# A nanobody on a MoaD/ThiS family protein: the interface, edit by edit

What is the target? A MoaD/ThiS family protein from Planctomycetota, possibly one domain of it: MKMQDHVKTVLKNDSQPDLGCGTLVVNLFAGLAEVAGTRQIQLDWKSGTAEVLRIQLGQICPSIVKLLSLSAIAIEHEVVDDTMLVCEGAEVNVFPPVSGG

What is the binder at the start? A nanobody of 125 residues: QVQLVESGGGSVQAGGSLRLSCVASGDLSNIITFGWFRQAPGKEREGVAALIVSTGEPYYADSVKGRFTVSLDNAKNTVYLQMNSLKPEDTALYYCAALKATPIGPGIIRITNYWGQGTQVTVSA

The predicted pose of the binder on its target:
């Protein structure tokens, strides 16, 4: 993660107070949930790419950064790449790599 | 229920220095990050500096690295932004922000952003 991108992501630009009505529900599965110590994160979110979300999740839960970089982000049951736009109200599922998967 | 109040802005000539302060109050438990953002007229708000509360590790935008320093005084619940070698392009409204994690159920956390109202910094050529 670049230092400049880290600063921008630590405090989300797109989720500023005048747009705080939007939320995102992020479910962490398997080893992600175990290492993070939480299975669901709900955050203020208007819109942003999956890349921004991945970075934010790592800032919220630093312990999962390595595993998260290898994990798939799925929106509404479809795995997305990091350029995909994630909108408020979506349910996001994050899956770590699994053996035999 | 986190309040952030910035102060210390003002006008200064290029090459000068200012120190911004942000006093945090309310329920300060589980704050993950304090940060400074700025917004110049006609531009998008951009991140300037951030401080990870648990480690004390600072982060800076490339445009301010080496000139600005973020720090936290836990005894006063105050976040500082020391700004040295100021340039006209640093002119902006500067905001303090905080990211807080709140448990809301078994294995469920809520992440909330809090913002101050901003303090103006103007740097003359």
């Amino acid at each position: 993660m670049k230092m400049q991108d880290h600063v921008k992501t630590v405090l989300k630009n797109d989720s500023q107070p005048d747009l705080g009505c939007g939320t995102l529900v992020v479910n962490l599965f398997a080893g992600l949930a175990e290492v993070a110590g939480t299975r669901q994160i709900q955050l203020d979110w208007k819109s942003g790419t999956a890349e921004v979300l991945r970075i934010q999740l790592g800032q919220i839960c630093p312990s999962i950064v390595k595993l998260l970089s290898l994990s798939a982000i799925a929106i509404e049951h479809e795995v997305v790449d990091d350029t995909m736009l994630v909108c408020e109200g979506a349910e996001v599922n994050v899956f770590p790599p699994v053996s035999g998967g | 229920q986190v309040q952030l109040v910035e102060s210390g802005g003002g006008s200064v000539q290029a090459g000068g220095s200012l120190r911004l302060s942000c006093v945090a109050s309310g329920d300060l438990s589980n704050i993950i990050t304090f940060g400074w953002f700025r917004q110049a007229p006609g531009k998008e708000r951009e991140g300037v500096a951030a401080l990870i509360v648990s480690t004390g590790e600072p982060y800076y935008a490339d445009s301010v690295k080496g000139r600005f320093t973020v720090s936290l005084d836990n005894a006063k619940n105050t976040v500082y932004l020391q700004m040295n070698s100021l340039k006209p392009e640093d002119t902006a409204l500067y905001y303090c922000a905080a990211l807080k994690a709140t448990p809301i159920g078994p294995g469920i956390i809520r992440i909330t952003n809090y913002w101050g109202q901003g303090t103006q910094v103007t740097v003359s050529a």

Where do they meet? The binder's third loop, CDR3, runs beside the target's strand from Gln40 to Asp44 and the loop residues Thr38 and Arg39 just before it. The two chains pair backbone to backbone there, as neighboring strands do. The strand offers a greasy Ile41 and Leu43, a polar Gln40 and Gln42, and a negative Asp44. Nearby lies a target helix with Ile55, Gln59 and Ile60, followed by Pro62. CDR1 reaches Ile60, while CDR2 lies close to the target's first residues. MoaD and ThiS proteins are small sulfur carriers with a ubiquitin-like fold.

How should the answers be read? The structures are modelled, and every verdict on binding is a computed judgment, drawn from how a structure prediction model rated the interface; nothing here is measured. Residues are numbered by simple count along each chain, not by an antibody scheme.

## CDR2 and the start of CDR3

Would changing isoleucine 52 to valine and leucine 99 to methionine strengthen how the binder grips the target?

Result: Yes, the pair is predicted to strengthen binding, and both edits enter the current lead. Neither residue, one in CDR2 and one in CDR3, has a steady target contact beforehand. In the shifted pose, Val52 rests on the target's Gln59 and Met99 lightly meets Gln59 and Ile60. The binder's Thr55 and Tyr59 also reach the target's Pro62 and Gln59. These added contacts may explain the gain, but the two edits cannot be credited separately.

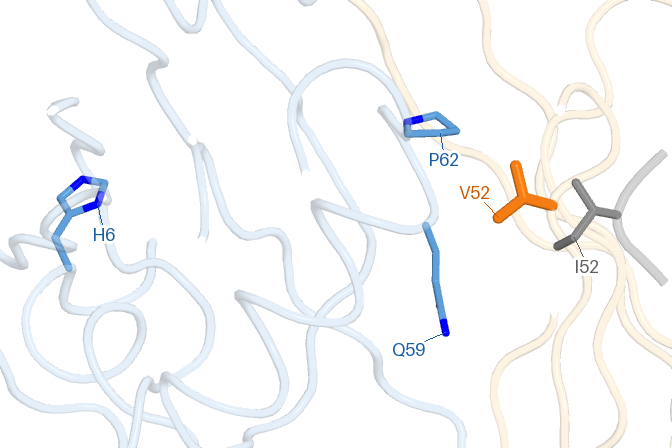
Isoleucine 52 to valine, with the old side chain in gray, the new one in orange and the target's His6, Gln59 and Pro62 in blue. Here and below, any dashes link polar atoms that lie close in one sampled model; a bond that most other predictions lack is treated as absent in the text.

## The CDR3 strand

Does isoleucine 108 to serine compromise recognition of the target?

Result: Yes, recognition is predicted to be compromised, so the lead stays as it was. Ile108, in CDR3, lies against the target's Arg39, Gln40 and Gln42; Ser108 only grazes Thr38 and Gln40. The binder's Ile104 picks up Gln42, but Arg110 loses its hydrogen bond to that residue's backbone. Serine is small and polar, so it probably buries too little surface here.

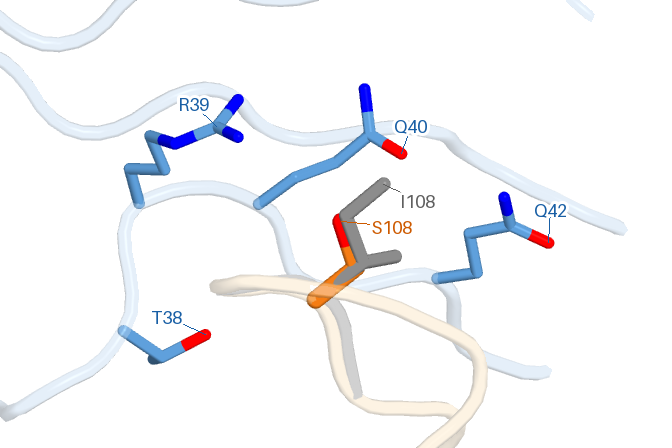
Isoleucine 108 to serine, beside the target's Thr38, Arg39, Gln40 and Gln42.

What's isoleucine 109 to leucine likely to do to binding?

Result: Likely nothing; the variant is predicted to match the current lead, which is kept. Ile109 packs against the target's Thr38 and Ile41 while its backbone pairs with Gln40 and Gln42. Leu109 keeps the pairing but loses the side-chain packing, the pose shifts, and the binder's Arg110 no longer lies against the target's Leu43. The contacts do not explain why these losses cost nothing.

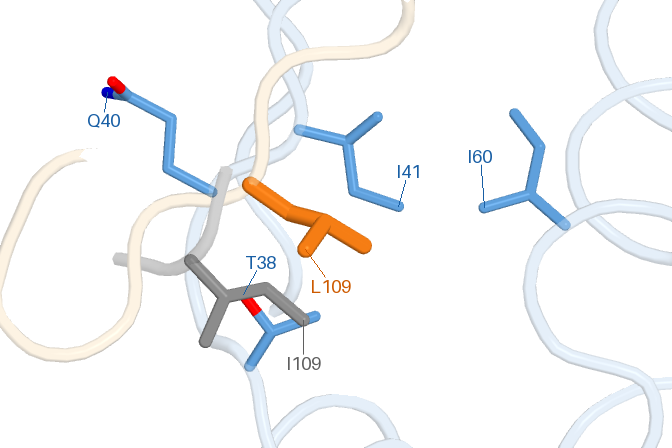
Isoleucine 109 to leucine, near the target's Thr38, Gln40, Ile41 and Ile60.

Compared with the current lead, does the proline 106 to serine version have improved binding to the target?

Result: No, binding is predicted to decline, and the edit is dropped. Residue 106 opens the stretch of CDR3 that faces the target, and its backbone hydrogen bond to the target's Arg39 survives the edit. The change lies elsewhere: the pose moves, and the binder's Thr55 and Tyr59 lose the target's Pro62 and Gln59. Framework Phe37 gains the target's Leu11. The lost CDR2 contacts probably matter more than that gain.

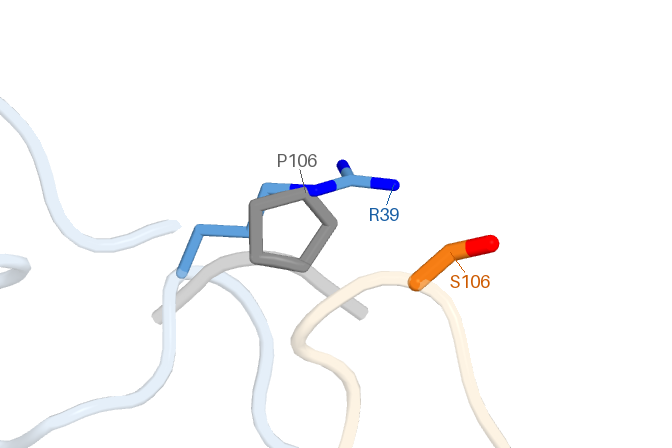
Proline 106 to serine near the target's Arg39, with the old binder laid onto the new pose.

Does isoleucine 109 to valine reduce binding to the target?

Result: Yes, it is predicted to reduce it, and the lead does not change. Val109 still pairs with the backbone of the target's Gln40 and Gln42 and still touches Thr38, but it loses Ile41. Arg110 gains a hydrogen bond to the backbone of the target's Leu43. Meanwhile the pose shifts, and the binder's Val52, Thr55 and Tyr59 all lose their packing on the target's Gln59 and Pro62. That wider loss is the likelier cause.

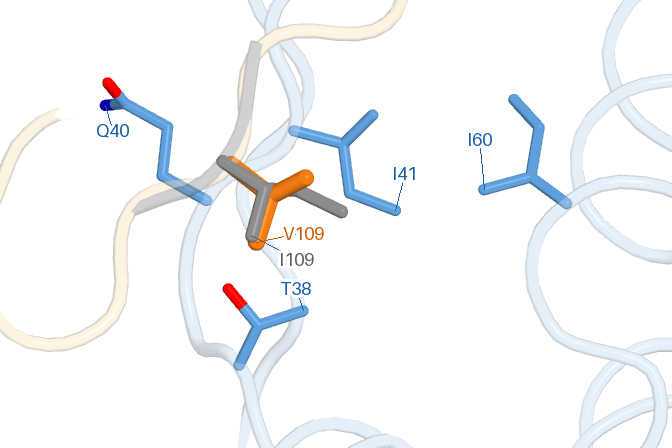
Isoleucine 109 to valine, near the target's Thr38, Gln40, Ile41 and Ile60.

Does isoleucine 111 to phenylalanine hurt or help the binder's binding to the target?

Result: It hurts, and the predicted loss is large; the edit is not kept. Ile111 sits late in the CDR3 strand, pairing with the backbone of the target's Gln42 and packing on Leu43 and Ile60. With Phe111, the model no longer settles on a way for the two proteins to dock, so there are no new contacts to read. Phenylalanine's larger ring is probably too bulky for this spot.

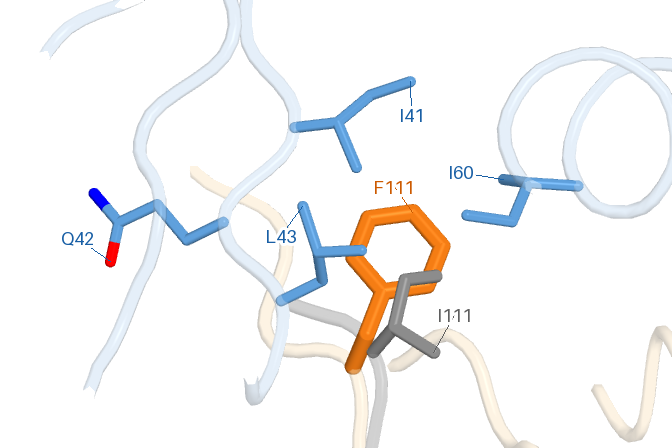
Isoleucine 111 to phenylalanine, with the variant laid onto the earlier design's pose beside the target's Ile41, Gln42, Leu43 and Ile60.

Would arginine 110 to tyrosine strengthen how the binder grips the target?

Result: No, it is predicted to weaken the grip, and arginine stays. Arg110 forms a salt bridge with the target's Asp44, hydrogen-bonds to the backbone of Gln42, and packs on Gln42 and Leu43. Tyr110 keeps the Gln42 packing and makes a hydrogen bond to Asp44, but has no positive charge to offer that acid. The pose also shifts, costing Val52, Thr55 and Tyr59 their contacts with the target's Gln59 and Pro62. The lost charge pairing may contribute to the decline.

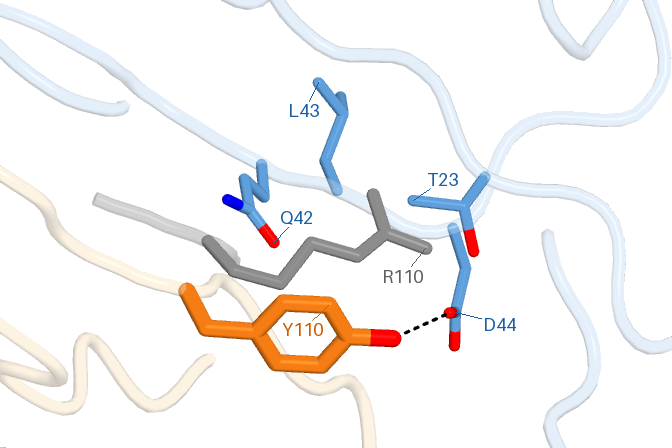
Arginine 110 to tyrosine, with the old binder laid onto the new pose near the target's Thr23, Gln42, Leu43 and Asp44.

Does isoleucine 111 to valine compromise recognition of the target?

Result: No, recognition is predicted to improve, and the edit joins the current lead. Val111 still packs on the target's Leu43 and Ile60, and its backbone now pairs with Asp44 as well as Gln42. The pose shifts, and Arg110 gives up its packing on Leu43. Valine is greasy like isoleucine but slightly smaller, which may suit a spot with little room.

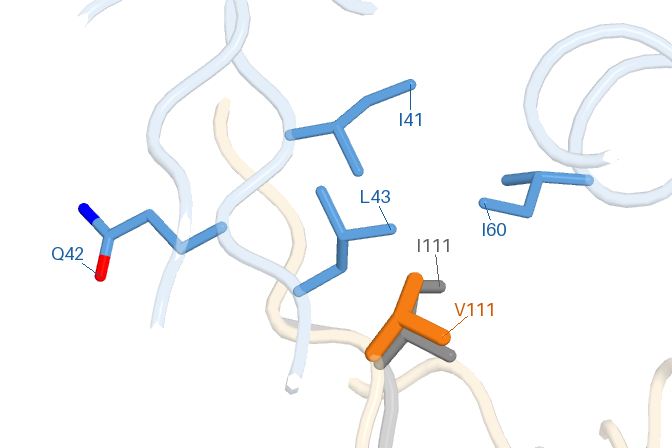
Isoleucine 111 to valine, beside the target's Ile41, Gln42, Leu43 and Ile60.

What's threonine 112 to tyrosine likely to do to binding?

Result: Likely diminish it, and by a large margin in the prediction; the lead holds. Thr112 follows directly after Val111 in CDR3 and has only a light touch on the target's Asp44. With Tyr112 the model finds no dependable arrangement of the two proteins. Little contact is there to lose, so the trouble probably comes from tyrosine's bulk.

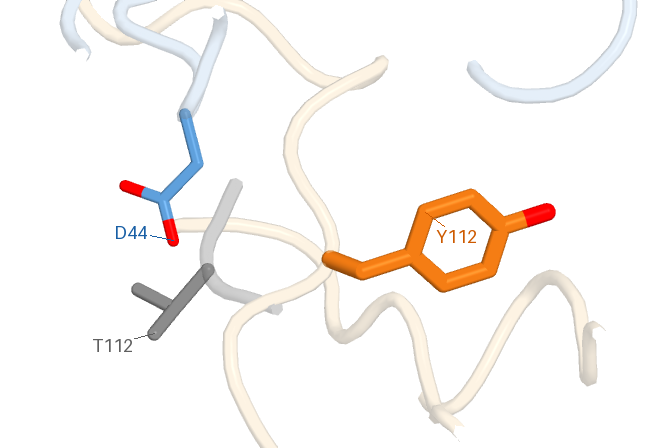
Threonine 112 to tyrosine near the target's Asp44, with the variant laid onto the earlier design's pose.

## CDR1 and the middle of CDR3

Set against the current lead, does the isoleucine 32 to valine version bind the target better?

Result: Yes, binding is predicted to improve, and valine is carried forward. Ile32, in CDR1, packs on the target's Gln59 and Ile60. Val32 meets both only lightly, so its own contacts do not account for the gain. The pose shifts, though, and the binder's Val52 now packs on the target's Pro62, which may be part of the answer.

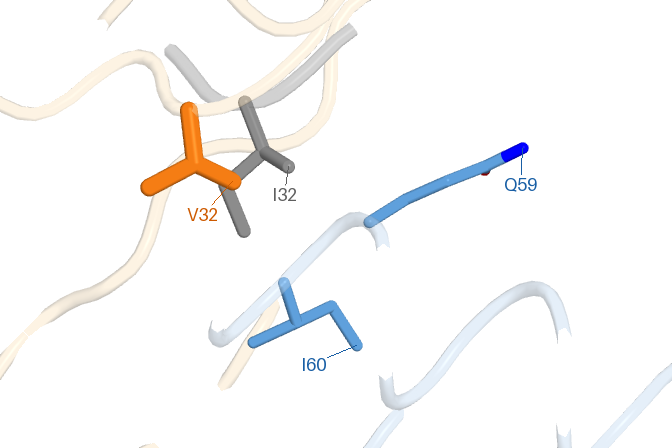
Isoleucine 32 to valine, beside the target's Gln59 and Ile60.

Does isoleucine 109 to leucine, tried again on this newer lead, reduce binding to the target?

Result: No, binding is predicted to hold, and the lead keeps isoleucine. Leu109 still packs on the target's Thr38 and pairs with the backbone of Gln40 and Gln42, but it loses Ile41. The binder's Val52 also lets go of the target's Pro62. The contacts alone would suggest a small cost, and the prediction shows none.

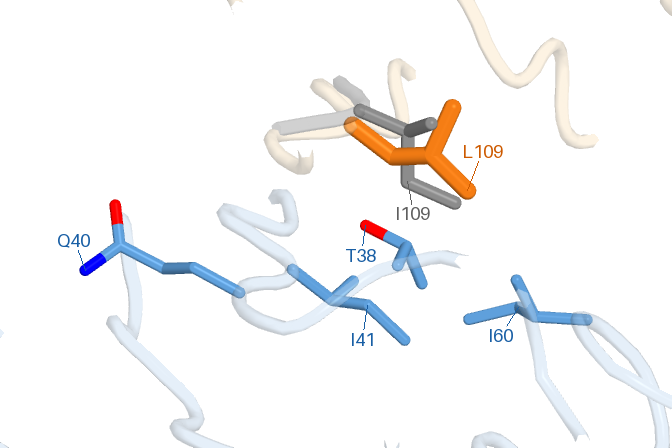
Isoleucine 109 to leucine on the newer lead, near the target's Thr38, Gln40, Ile41 and Ile60.

Do threonine 33 to asparagine and isoleucine 109 to tyrosine, made together, hurt or help the binder's binding to the target?

Result: They hurt, with a large predicted loss, and neither is kept. Thr33, in CDR1, hydrogen-bonds to the backbone of the target's Gln59; Ile109 packs on Thr38 and Ile41 and pairs with the target strand. With both edits, the model offers no reliable docking. The larger tyrosine may crowd the strand, but this variant cannot say which edit does the harm.

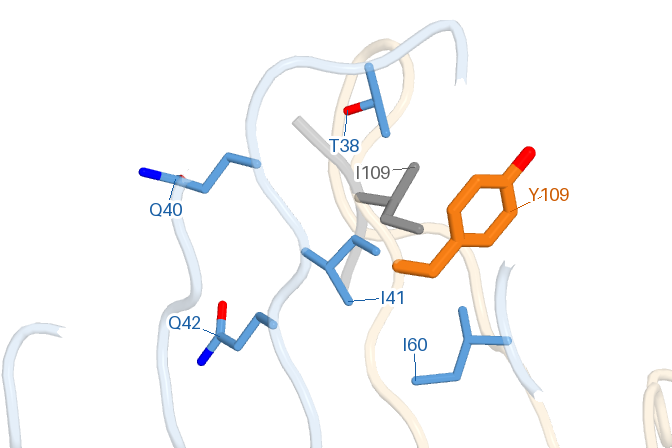
Isoleucine 109 to tyrosine, near the target's Thr38, Gln40, Ile41, Gln42 and Ile60.

Would threonine 33 to serine strengthen how the binder grips the target?

Result: Yes, it is predicted to strengthen binding, and serine enters the current lead. Ser33 loses the hydrogen bond to the backbone of the target's Gln59 and merely brushes that residue. In return, the binder's Val32 packs on the target's Ile60 and Met99 packs on Gln59. Serine is smaller than threonine, which may let these greasy neighbors sit closer.

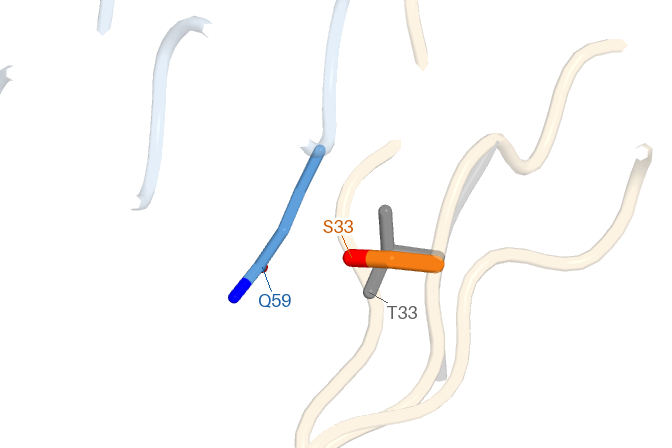
Threonine 33 to serine, beside the target's Gln59.

## Along CDR3 once more

Does glycine 107 to leucine compromise recognition of the target?

Result: No, recognition is predicted to be unaffected, and the lead keeps glycine. Residue 107's backbone bonds to the target's Thr38, Arg39 and Gln40 before and after the edit. Leu107 adds packing on Thr38 and Arg39, while the neighboring Ile108 loses its packing on Gln42. The gain and the loss may cancel out.

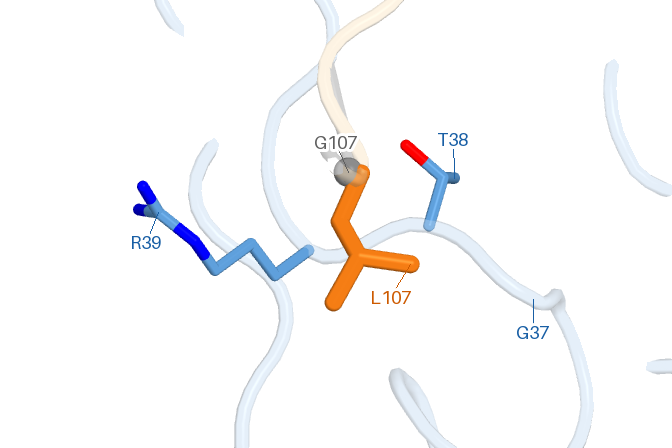
Glycine 107 to leucine, near the target's Gly37, Thr38 and Arg39.

What's isoleucine 108 to proline likely to do to binding?

Result: Likely diminish it, so the prediction leaves isoleucine in place. Ile108 packs on the target's Gln40 and Gln42, whereas Pro108 just skims Thr38 and Gln40. Gly107 also loses its backbone pairing with the target's Arg39 and Gln40, though Ile104 gains Gln42. Serine at this position also loses the packing, so a lack of greasy contact is a likely shared cause.

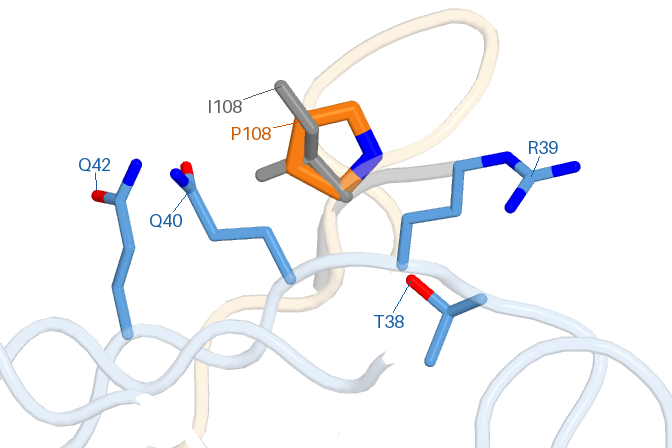
Isoleucine 108 to proline, beside the target's Thr38, Arg39, Gln40 and Gln42.

Measured against the current lead, is binding to the target any better with isoleucine 109 to threonine?

Result: No, binding is predicted to be on a par, and the lead stands. Thr109 gives up the packing on the target's Thr38 and Ile41 but forms a hydrogen bond to Thr38. The backbone pairing with Gln40 and Gln42 is intact. The new polar contact may make up for the lost greasy one.

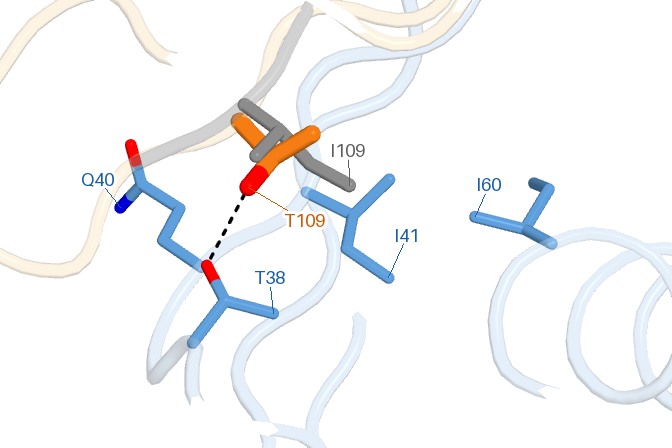
Isoleucine 109 to threonine, near the target's Thr38, Gln40, Ile41 and Ile60.

## The whole interface

Which design comes out best? The one completed by threonine 33 to serine, which also carries valine at 32, 52 and 111 and methionine at 99. It is predicted to bind far better than the starting nanobody: QVQLVESGGGSVQAGGSLRLSCVASGDLSNIVSFGWFRQAPGKEREGVAALVVSTGEPYYADSVKGRFTVSLDNAKNTVYLQMNSLKPEDTALYYCAAMKATPIGPGIIRVTNYWGQGTQVTVSA

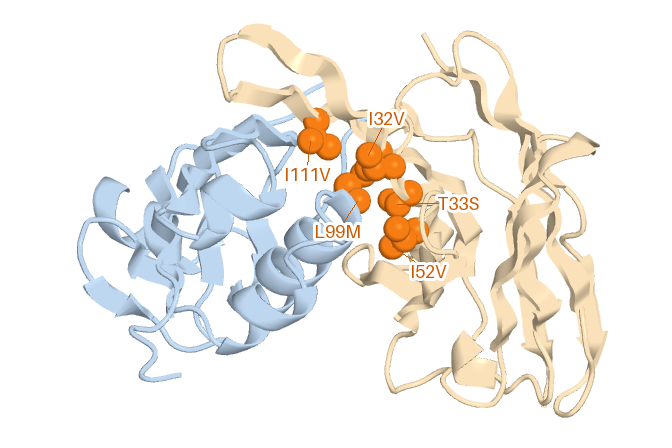
The whole final complex, with the target in pale blue, the binder in pale orange and the side chains that differ from the start as orange spheres.

What does this target want from a binder? The predictions favor a CDR3 strand that pairs with the target's backbone from Arg39 to Asp44. Along it, position 108 wants a greasy side chain such as isoleucine, not serine or proline. Position 110 favors arginine, whose positive charge meets the target's Asp44. Position 111 wants something greasy and compact: valine is favored over isoleucine, and phenylalanine is best avoided, as is tyrosine at 112.

Position 109 is harder to sum up. Isoleucine, leucine and threonine come out level, yet valine falls behind; tyrosine fails only alongside asparagine 33, so its own effect is unknown. Proline is preferred to serine at 106, and glycine 107 can become leucine without predicted gain or loss.

Against the target's Gln59, Ile60 and Pro62, the predictions favor small residues in CDR1, valine at 32 and serine at 33. Valine 52 and methionine 99 help as a pair, their separate shares untested. Several weaker variants also lose the CDR2 contacts with Gln59 and Pro62, so an edit in CDR3 is best judged by what it does to the whole pose.